A leucine on a strand of the target, a halobacterial output domain-containing protein from Haloarculaceae, sits where the CDR2 and CDR3 loops of the starting nanobody converge. The site runs along this strand and across to a neighbouring alanine-rich helix.

Target sequence, possibly one domain of the protein: MHTAPDASSTTPDLSTTLEKTDSVAETVVRAVAAVEDDPIEALPPLTTAVDPDALAALFGSETVGHVSFTYYGHTVVVSSSDDIAVY

Starting nanobody: QVQLQESGGGLVQAGGSLRLSCTYSGQISSIKRMGWFRQAPGKERETVATIVLSYGLTQYADAVKGRFTISRDNAKDTVYLEMNSLKPEDTAVYYCASSSSVSNRGPWDNWGQGTQVTVSS

Modelled complex:
């Protein structure tokens, strides 16, 4: 990696914390819909942007990490620490 | 303009619970996001929890995750902060704020006057 973003200057448009009862997929879709001010029905299925098995694996036993993908024109980062960020 | 009024603060023993309320009025259709903030003596004001009203999307500071819950009641134009397992370090003046932007980069446009929470050991 010969170019790295300046982490101190990168701020997501929206961050949300996953609740114990929340679906990761539903939360991502709602977060992007909120940022775009679009109805959820206007967004494509999340499976077009990310493998649901990758998201599920992130919350397996002692996993530490994140999954990053592009969805509806936004970079979405889902963290094992129960955070979702939409850039 | 939007008006915010906090209530529910008080003195509670460590391990106890409190629920704060923030009633909003005025041009409430402009509100996209609500938040709870706190400021302890000698410290900078910090974010505690936020909620995006359109889908109930919440965010919590690490120090309060699992202990505090932000929620809303649209019928009463009220946002709540339910605080459980309170610790002495939670002692602060708690402020409610509103924003016309869903973005984390957006300013917090309106602020309440604050309510004191004191947690004794």
């Amino acid at each position: 990696m010969h170019t790295a973003p300046d982490a101190s200057s990168t701020t997501p448009d929206l961050s949300t914390t996953l609740e114990k009862t929340d679906s990761v997929a539903e939360t991502v879709v709602r977060a992007v819909a909120a940022v775009e001010d679009d109805p959820i029905e206007a967004l494509p299925p999340l499976t077009t942007a990310v493998d649901p098995d990758a998201l599920a694996a992130l919350f397996g036993s002692e996993t530490v990490g994140h999954v990053s993908f592009t969805y509806y024109g936004h970079t979405v980062v889902v963290s094992s620490s129960d955070d979702i960020a939409v850039y | 303009q939007v008006q915010l009024q906090e209530s529910g603060g008080g003195l509670v023993q460590a391990g106890g619970s409190l629920r704060l309320s923030c009633t909003y009025s005025g041009q409430i259709s402009s509100i996209k996001r609500m938040g709870w903030f706190r400021q302890a003596p000698g410290k900078e004001r910090e974010t505690v929890a936020t909620i995006v009203l359109s889908y109930g999307l919440t965010q919590y500071a690490d120090a309060v995750k699992g202990r505090f819950t932000i929620s809303r009641d649209n019928a009463k134009d009220t946002v709540y902060l339910e605080m459980n397992s309170l610790k002495p370090e939670d002692t602060a003046v708690y402020y409610c704020a509103s924003s016309s932007s869903v973005s984390n980069r957006g300013p917090w446009d309106n602020w309440g006057q604050g309510t004191q929470v004191t947690v004794s050991s």

That leucine, target Leu14, touches binder Val52, Leu57 and Asn104. Binder Thr58 and Asn104 pair with the strand's backbone, while binder Tyr55 lies against the helix. All structures and binding outcomes here are computational estimates, and none has been measured. Each candidate makes its swaps in the incumbent, the best binder design so far, and is compared with it.

## Candidate 1: p.Gln59Thr

The CDR2 swap p.Gln59Thr underperforms in silico. Glutamine rests against target Ser15, whereas threonine only grazes Ser15, Thr16 and Thr17. The short, branched side chain probably fits the strand less closely.

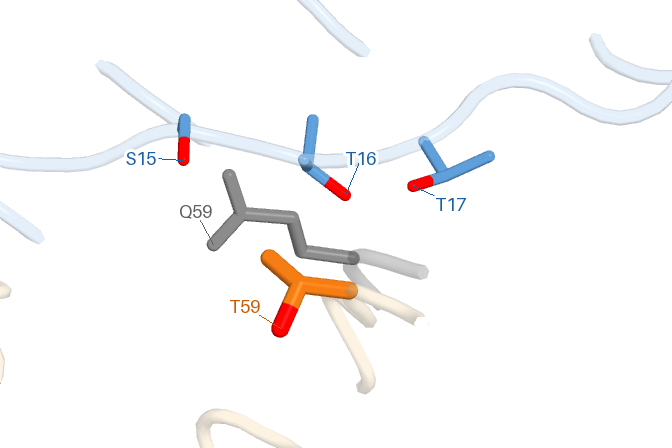
The swap p.Gln59Thr, with the old side chain in gray, the new one in orange, and target Ser15, Thr16 and Thr17 in blue. Here and below, any dashes link polar atoms that lie close in one sampled model; the text counts only contacts that most of the models share.

## Candidate 2: p.Tyr55Gly

With p.Tyr55Gly in CDR2, the design is a far poorer predicted binder. Tyrosine covers target Arg30, Ala33, Ala34 and Ile40, and the glycine variant cannot be placed reliably. Losing the ring's packing, and perhaps loosening the loop, is the likely cause.

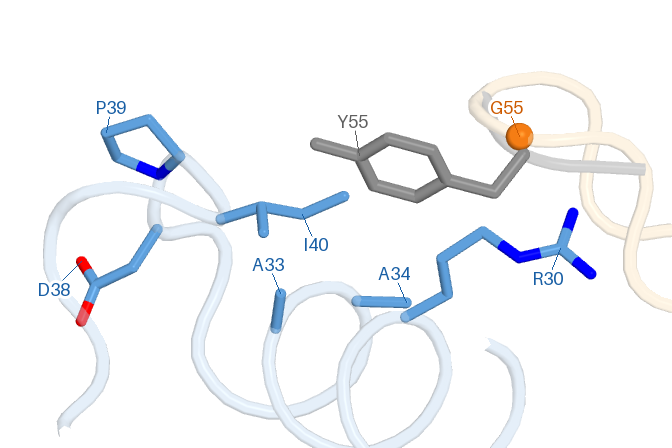
The swap p.Tyr55Gly beside target Arg30, Ala33, Ala34 and Ile40.

## Candidate 3: p.Tyr55Phe

The swap p.Tyr55Phe is expected to hurt. Phenylalanine keeps the packing against target Arg30, Ala33, Ala34 and Ile40. The missing hydroxyl therefore seems to matter, although these contacts do not show why.

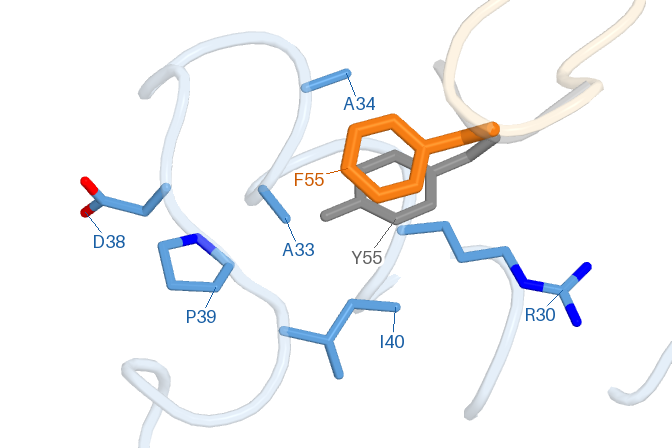
The swap p.Tyr55Phe with target Arg30, Ala33, Ala34 and Ile40.

## Candidate 4: p.Tyr55Asp

Introducing p.Tyr55Asp gives a much poorer predicted binder. The ring that lay along the target helix is gone, and no dependable binding geometry emerges. A short, charged side chain is presumably ill suited to the methyl groups of target Ala33 and Ala34.

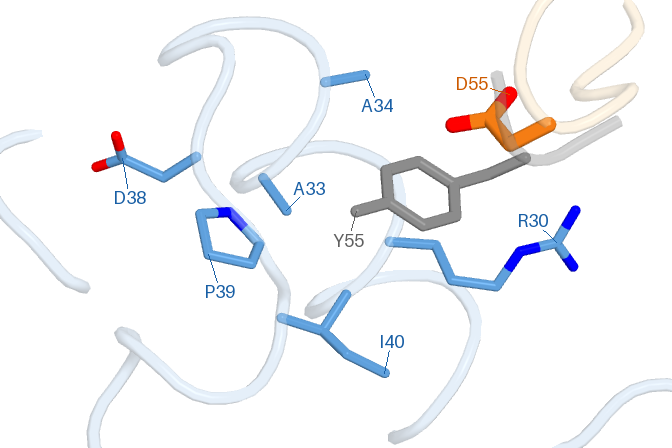
The swap p.Tyr55Asp near target Arg30, Ala33, Ala34 and Asp38.

## Candidate 5: p.Thr58His and p.Asn104Lys

Together, p.Thr58His in CDR2 and p.Asn104Lys in CDR3 underperform in silico. Histidine retains threonine's hydrogen bonds, adds one to the backbone of target Thr17 and leans on Glu19. Binder Leu57 also gains contact with target Thr16. Lysine keeps asparagine's contacts with target Asp13 and Leu14 but loses the hydrogen bond to Ser15. That loss may outweigh the gains, though neither swap is tested alone.

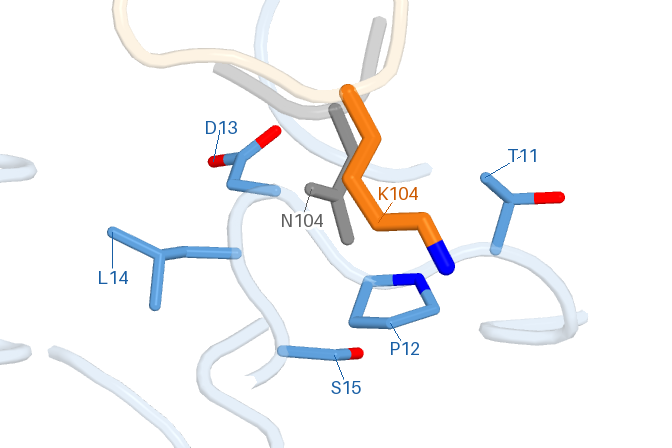
The swap p.Asn104Lys along target residues Thr11 to Ser15.

## Candidate 6: p.Asn104Phe

The swap p.Asn104Phe is expected to hurt severely. Asparagine fits against target Asp13 and Leu14 and bonds to Ser15, whereas the variant yields no trustworthy complex. A bulky ring cannot make the side-chain hydrogen bond and may crowd the backbone pairing.

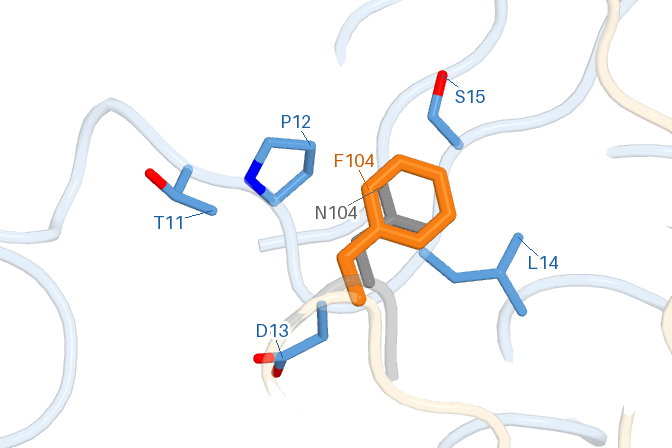
The swap p.Asn104Phe beside target Asp13, Leu14 and Ser15.

## Candidate 7: p.Asn104Gly

A design carrying p.Asn104Gly is a poorer predicted binder. Glycine preserves the backbone pairing with target Asp13 but gives up the packing on Asp13 and Leu14 and the bond to Ser15. The asparagine side chain thus appears to contribute in its own right.

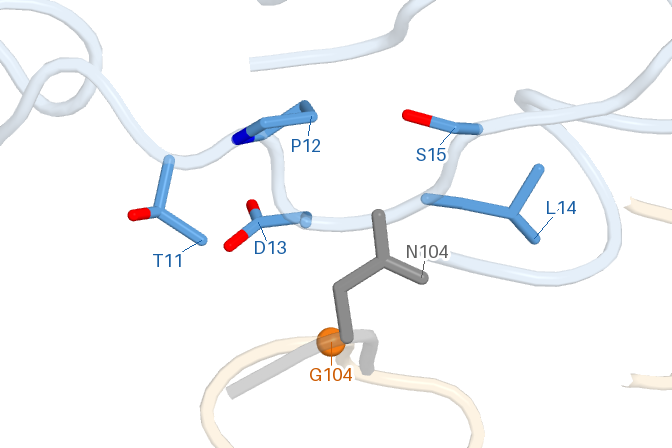
The swap p.Asn104Gly with target Asp13, Leu14 and Ser15.

## Candidate 8: p.Thr58Ser

Predicted binding is essentially unchanged by p.Thr58Ser, and the swap is not kept. Serine loses the hydrogen bond to target Glu19, while its backbone still bonds to Thr16 and Thr17. This suggests that the bond to Glu19 is dispensable.

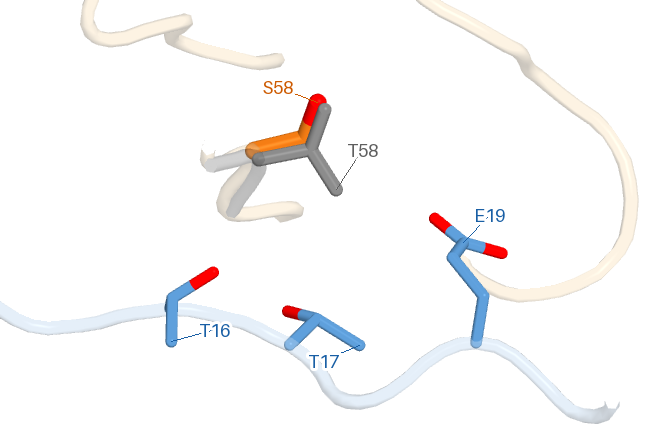
The swap p.Thr58Ser next to target Thr16, Thr17 and Glu19.

## Candidate 9: p.Tyr55Phe and p.Arg105Thr

Combining p.Tyr55Phe with the CDR3 swap p.Arg105Thr is expected to hurt. The ring stays on the target helix but loses Ile40. Threonine still touches target Thr11, yet lacks arginine's hydrogen bond to that residue's backbone and its salt bridge with Asp13. Binder Asn104 gains a bond to the backbone of target Ser15. Because p.Tyr55Phe underperforms alone, any cost of removing the arginine remains uncertain.

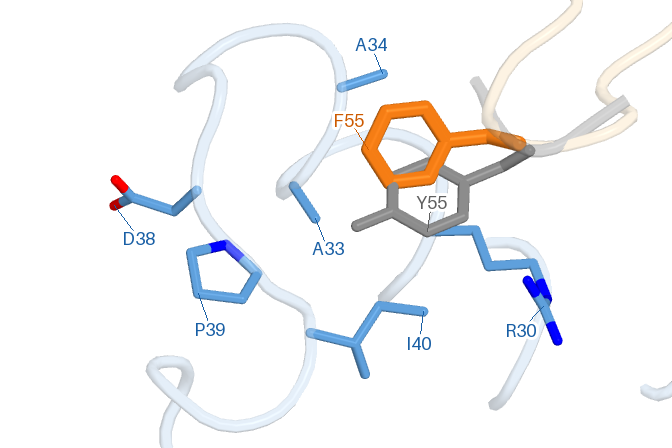
The p.Tyr55Phe swap of this pair, with target Arg30, Ala33, Ala34 and Ile40.

## Candidate 10: p.Leu57Tyr

The CDR2 swap p.Leu57Tyr underperforms by a wide margin in silico. Leucine nestles between the target's strand and helix, touching Leu14, Arg30 and Ala31. The tyrosine variant has no well-defined placement, plausibly because this space cannot hold a large, rigid ring.

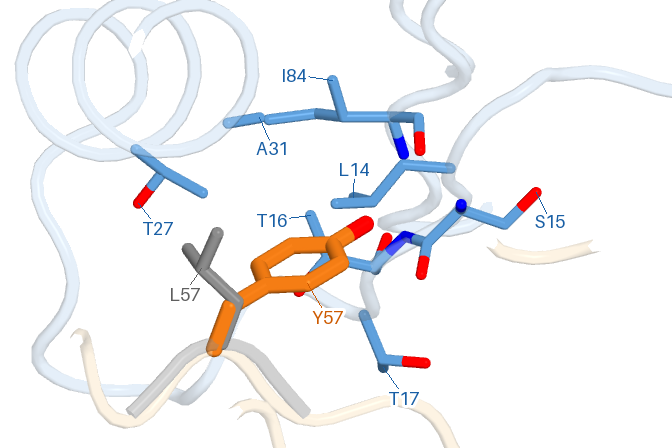
The p.Leu57Tyr variant laid onto the incumbent's pose, among target Leu14, Thr16, Thr27 and Ala31.

## Candidate 11: p.Leu57Ile

With p.Leu57Ile, the nanobody is a poorer predicted binder, so the starting design remains the incumbent. Isoleucine keeps leucine's partners and adds target Thr16. Binder Tyr55 gains a bond to the backbone of target Ile40, and binder Val102 reaches target Leu14. These added contacts do not explain the decline.

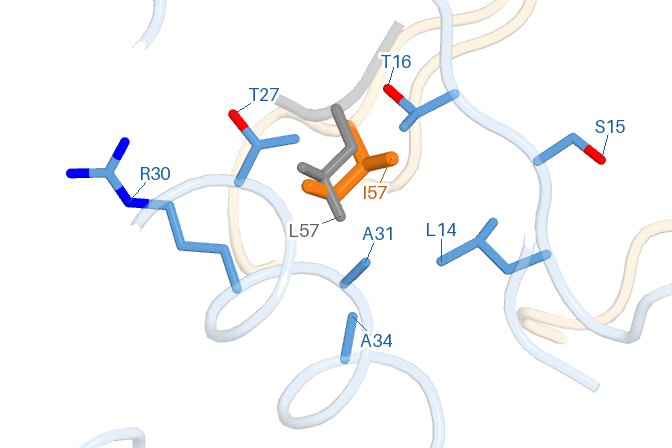
The swap p.Leu57Ile among target Leu14, Thr16, Arg30 and Ala31.

## Candidate 12: p.Thr58Val and p.Gln59Asn

The pair p.Thr58Val and p.Gln59Asn outperforms the incumbent in silico, and both swaps carry forward. Valine keeps the backbone bonds to target Thr16 and Thr17 and replaces the hydrogen bond to Glu19 with packing. Asparagine retains contact with target Ser15, adds Thr16 and hydrogen-bonds to Thr17. A closer fit along the strand may account for the gain, but neither swap can be credited separately.

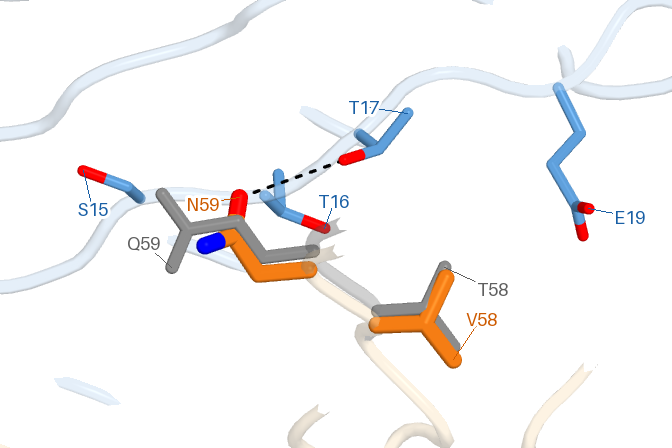
The swaps p.Thr58Val and p.Gln59Asn along target Ser15, Thr16, Thr17 and Glu19.

## Candidate 13: p.Val52Ile

Adding p.Val52Ile in CDR2 produces a better predicted binder, which becomes the incumbent. In the preceding design, valine only brushes target Leu14 and Ala34. Isoleucine settles against Leu14, its extra carbon probably filling a hydrophobic gap. Nearby, binder Tyr55 gains hydrogen bonds with target Arg30 and Ala33 while leaving Ile40, and binder Leu57 reaches target Thr16.

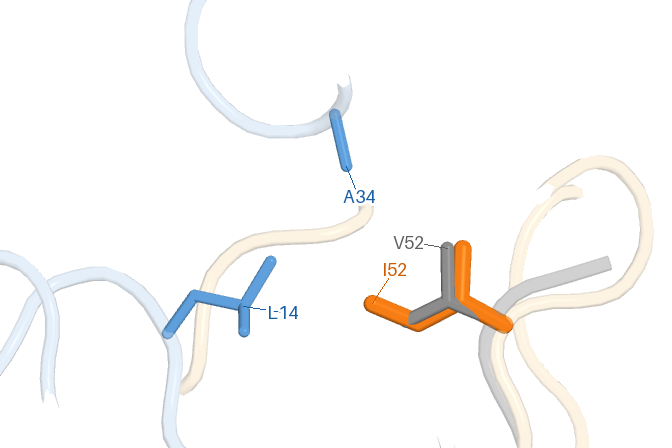
The swap p.Val52Ile beside target Leu14 and Ala34.

## Candidate 14: p.Tyr55Phe

On this incumbent, p.Tyr55Phe underperforms in silico. The ring still covers target Arg30, Ala33 and Ala34, but the hydrogen bonds to the backbones of Ala33 and Asp38 disappear, as does one from the binder backbone to Arg30. The hydroxyl plausibly anchors the ring at the end of the helix.

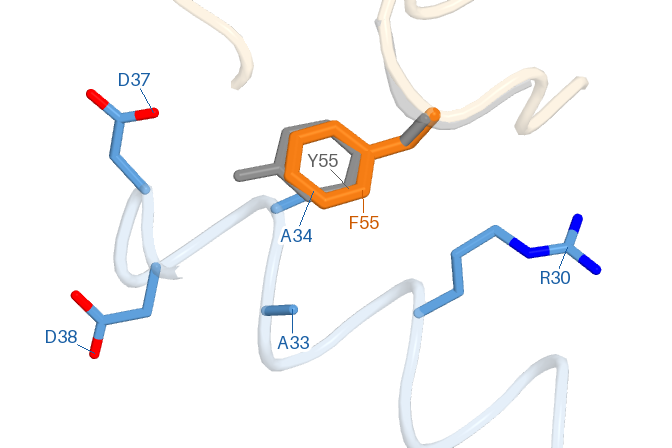
The swap p.Tyr55Phe near target Arg30, Ala33, Ala34 and Asp38.

## Candidate 15: p.Ser103Phe

The CDR3 swap p.Ser103Phe is expected to help, and it joins the incumbent. Serine's hydrogen bond to the backbone of target Asp13 gives way to ring packing against Asp13 and Val35. Binder Arg105 also loses its bond to the backbone of target Thr11. Burying more nonpolar surface seems to outweigh both losses.

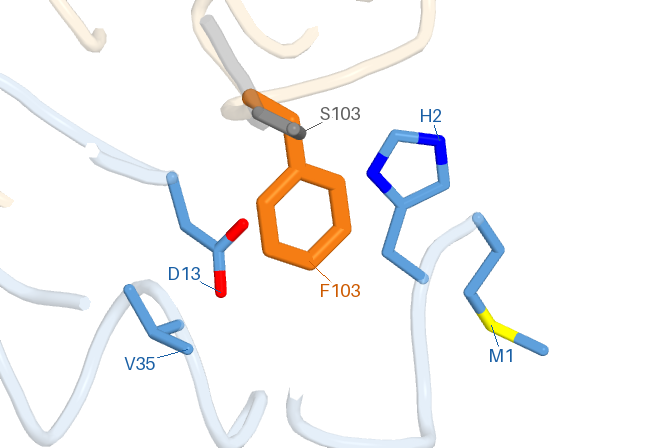
The swap p.Ser103Phe with target Met1, His2, Asp13 and Val35.

## Candidate 16: p.Leu57Val

The swap p.Leu57Val is about neutral in silico, and leucine stays. Valine touches target Thr16 and Arg30 but no longer Ala31. Binder Ile52 gains contact with target Ala34, and binder Tyr60 bonds to target Glu19, which may compensate.

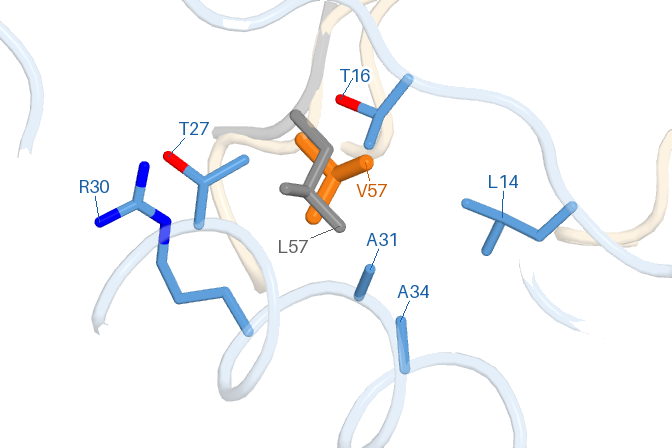
The swap p.Leu57Val among target Thr16, Arg30, Ala31 and Ala34.

## Final design and target preferences

Candidate 15 is the best design overall and a far better predicted binder than the start, with a confidently modelled interface. It carries p.Val52Ile, p.Thr58Val, p.Gln59Asn and p.Ser103Phe.

Final sequence: QVQLQESGGGLVQAGGSLRLSCTYSGQISSIKRMGWFRQAPGKERETVATIILSYGLVNYADAVKGRFTISRDNAKDTVYLEMNSLKPEDTAVYYCASSSSVFNRGPWDNWGQGTQVTVSS

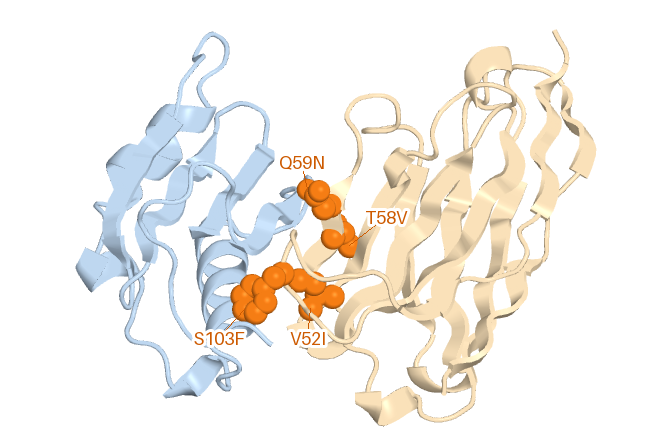
The whole final complex, with the target in pale blue, the binder in pale orange and the side chains that differ from the start as orange spheres.

The predictions favor a binder that pairs with the target strand through its backbone at positions 58 and 104. Position 58 tolerates serine in place of threonine, and does best as valine combined with Asn59. At 104, asparagine is preferred, probably because its compact amide both packs and bonds to target Ser15.

Around this pairing, the predictions favor well-fitted nonpolar surface from the binder: Ile52 on target Leu14, Phe103 on target Asp13 and Val35, and leucine or valine at 57 between strand and helix. Binder position 55 does best as tyrosine, with its ring on the helix alanines and its hydroxyl available to the target backbone. Binder Lys32, Lys65 and Arg105 form modelled salt bridges with target Asp37, Asp83 and Asp13, respectively, though none is tested in isolation.

The binder changes most clearly disfavored are glycine or aspartate at 55, tyrosine at 57 and phenylalanine at 104. Smaller predicted penalties attend phenylalanine at 55, isoleucine at 57, threonine at 59 and glycine at 104.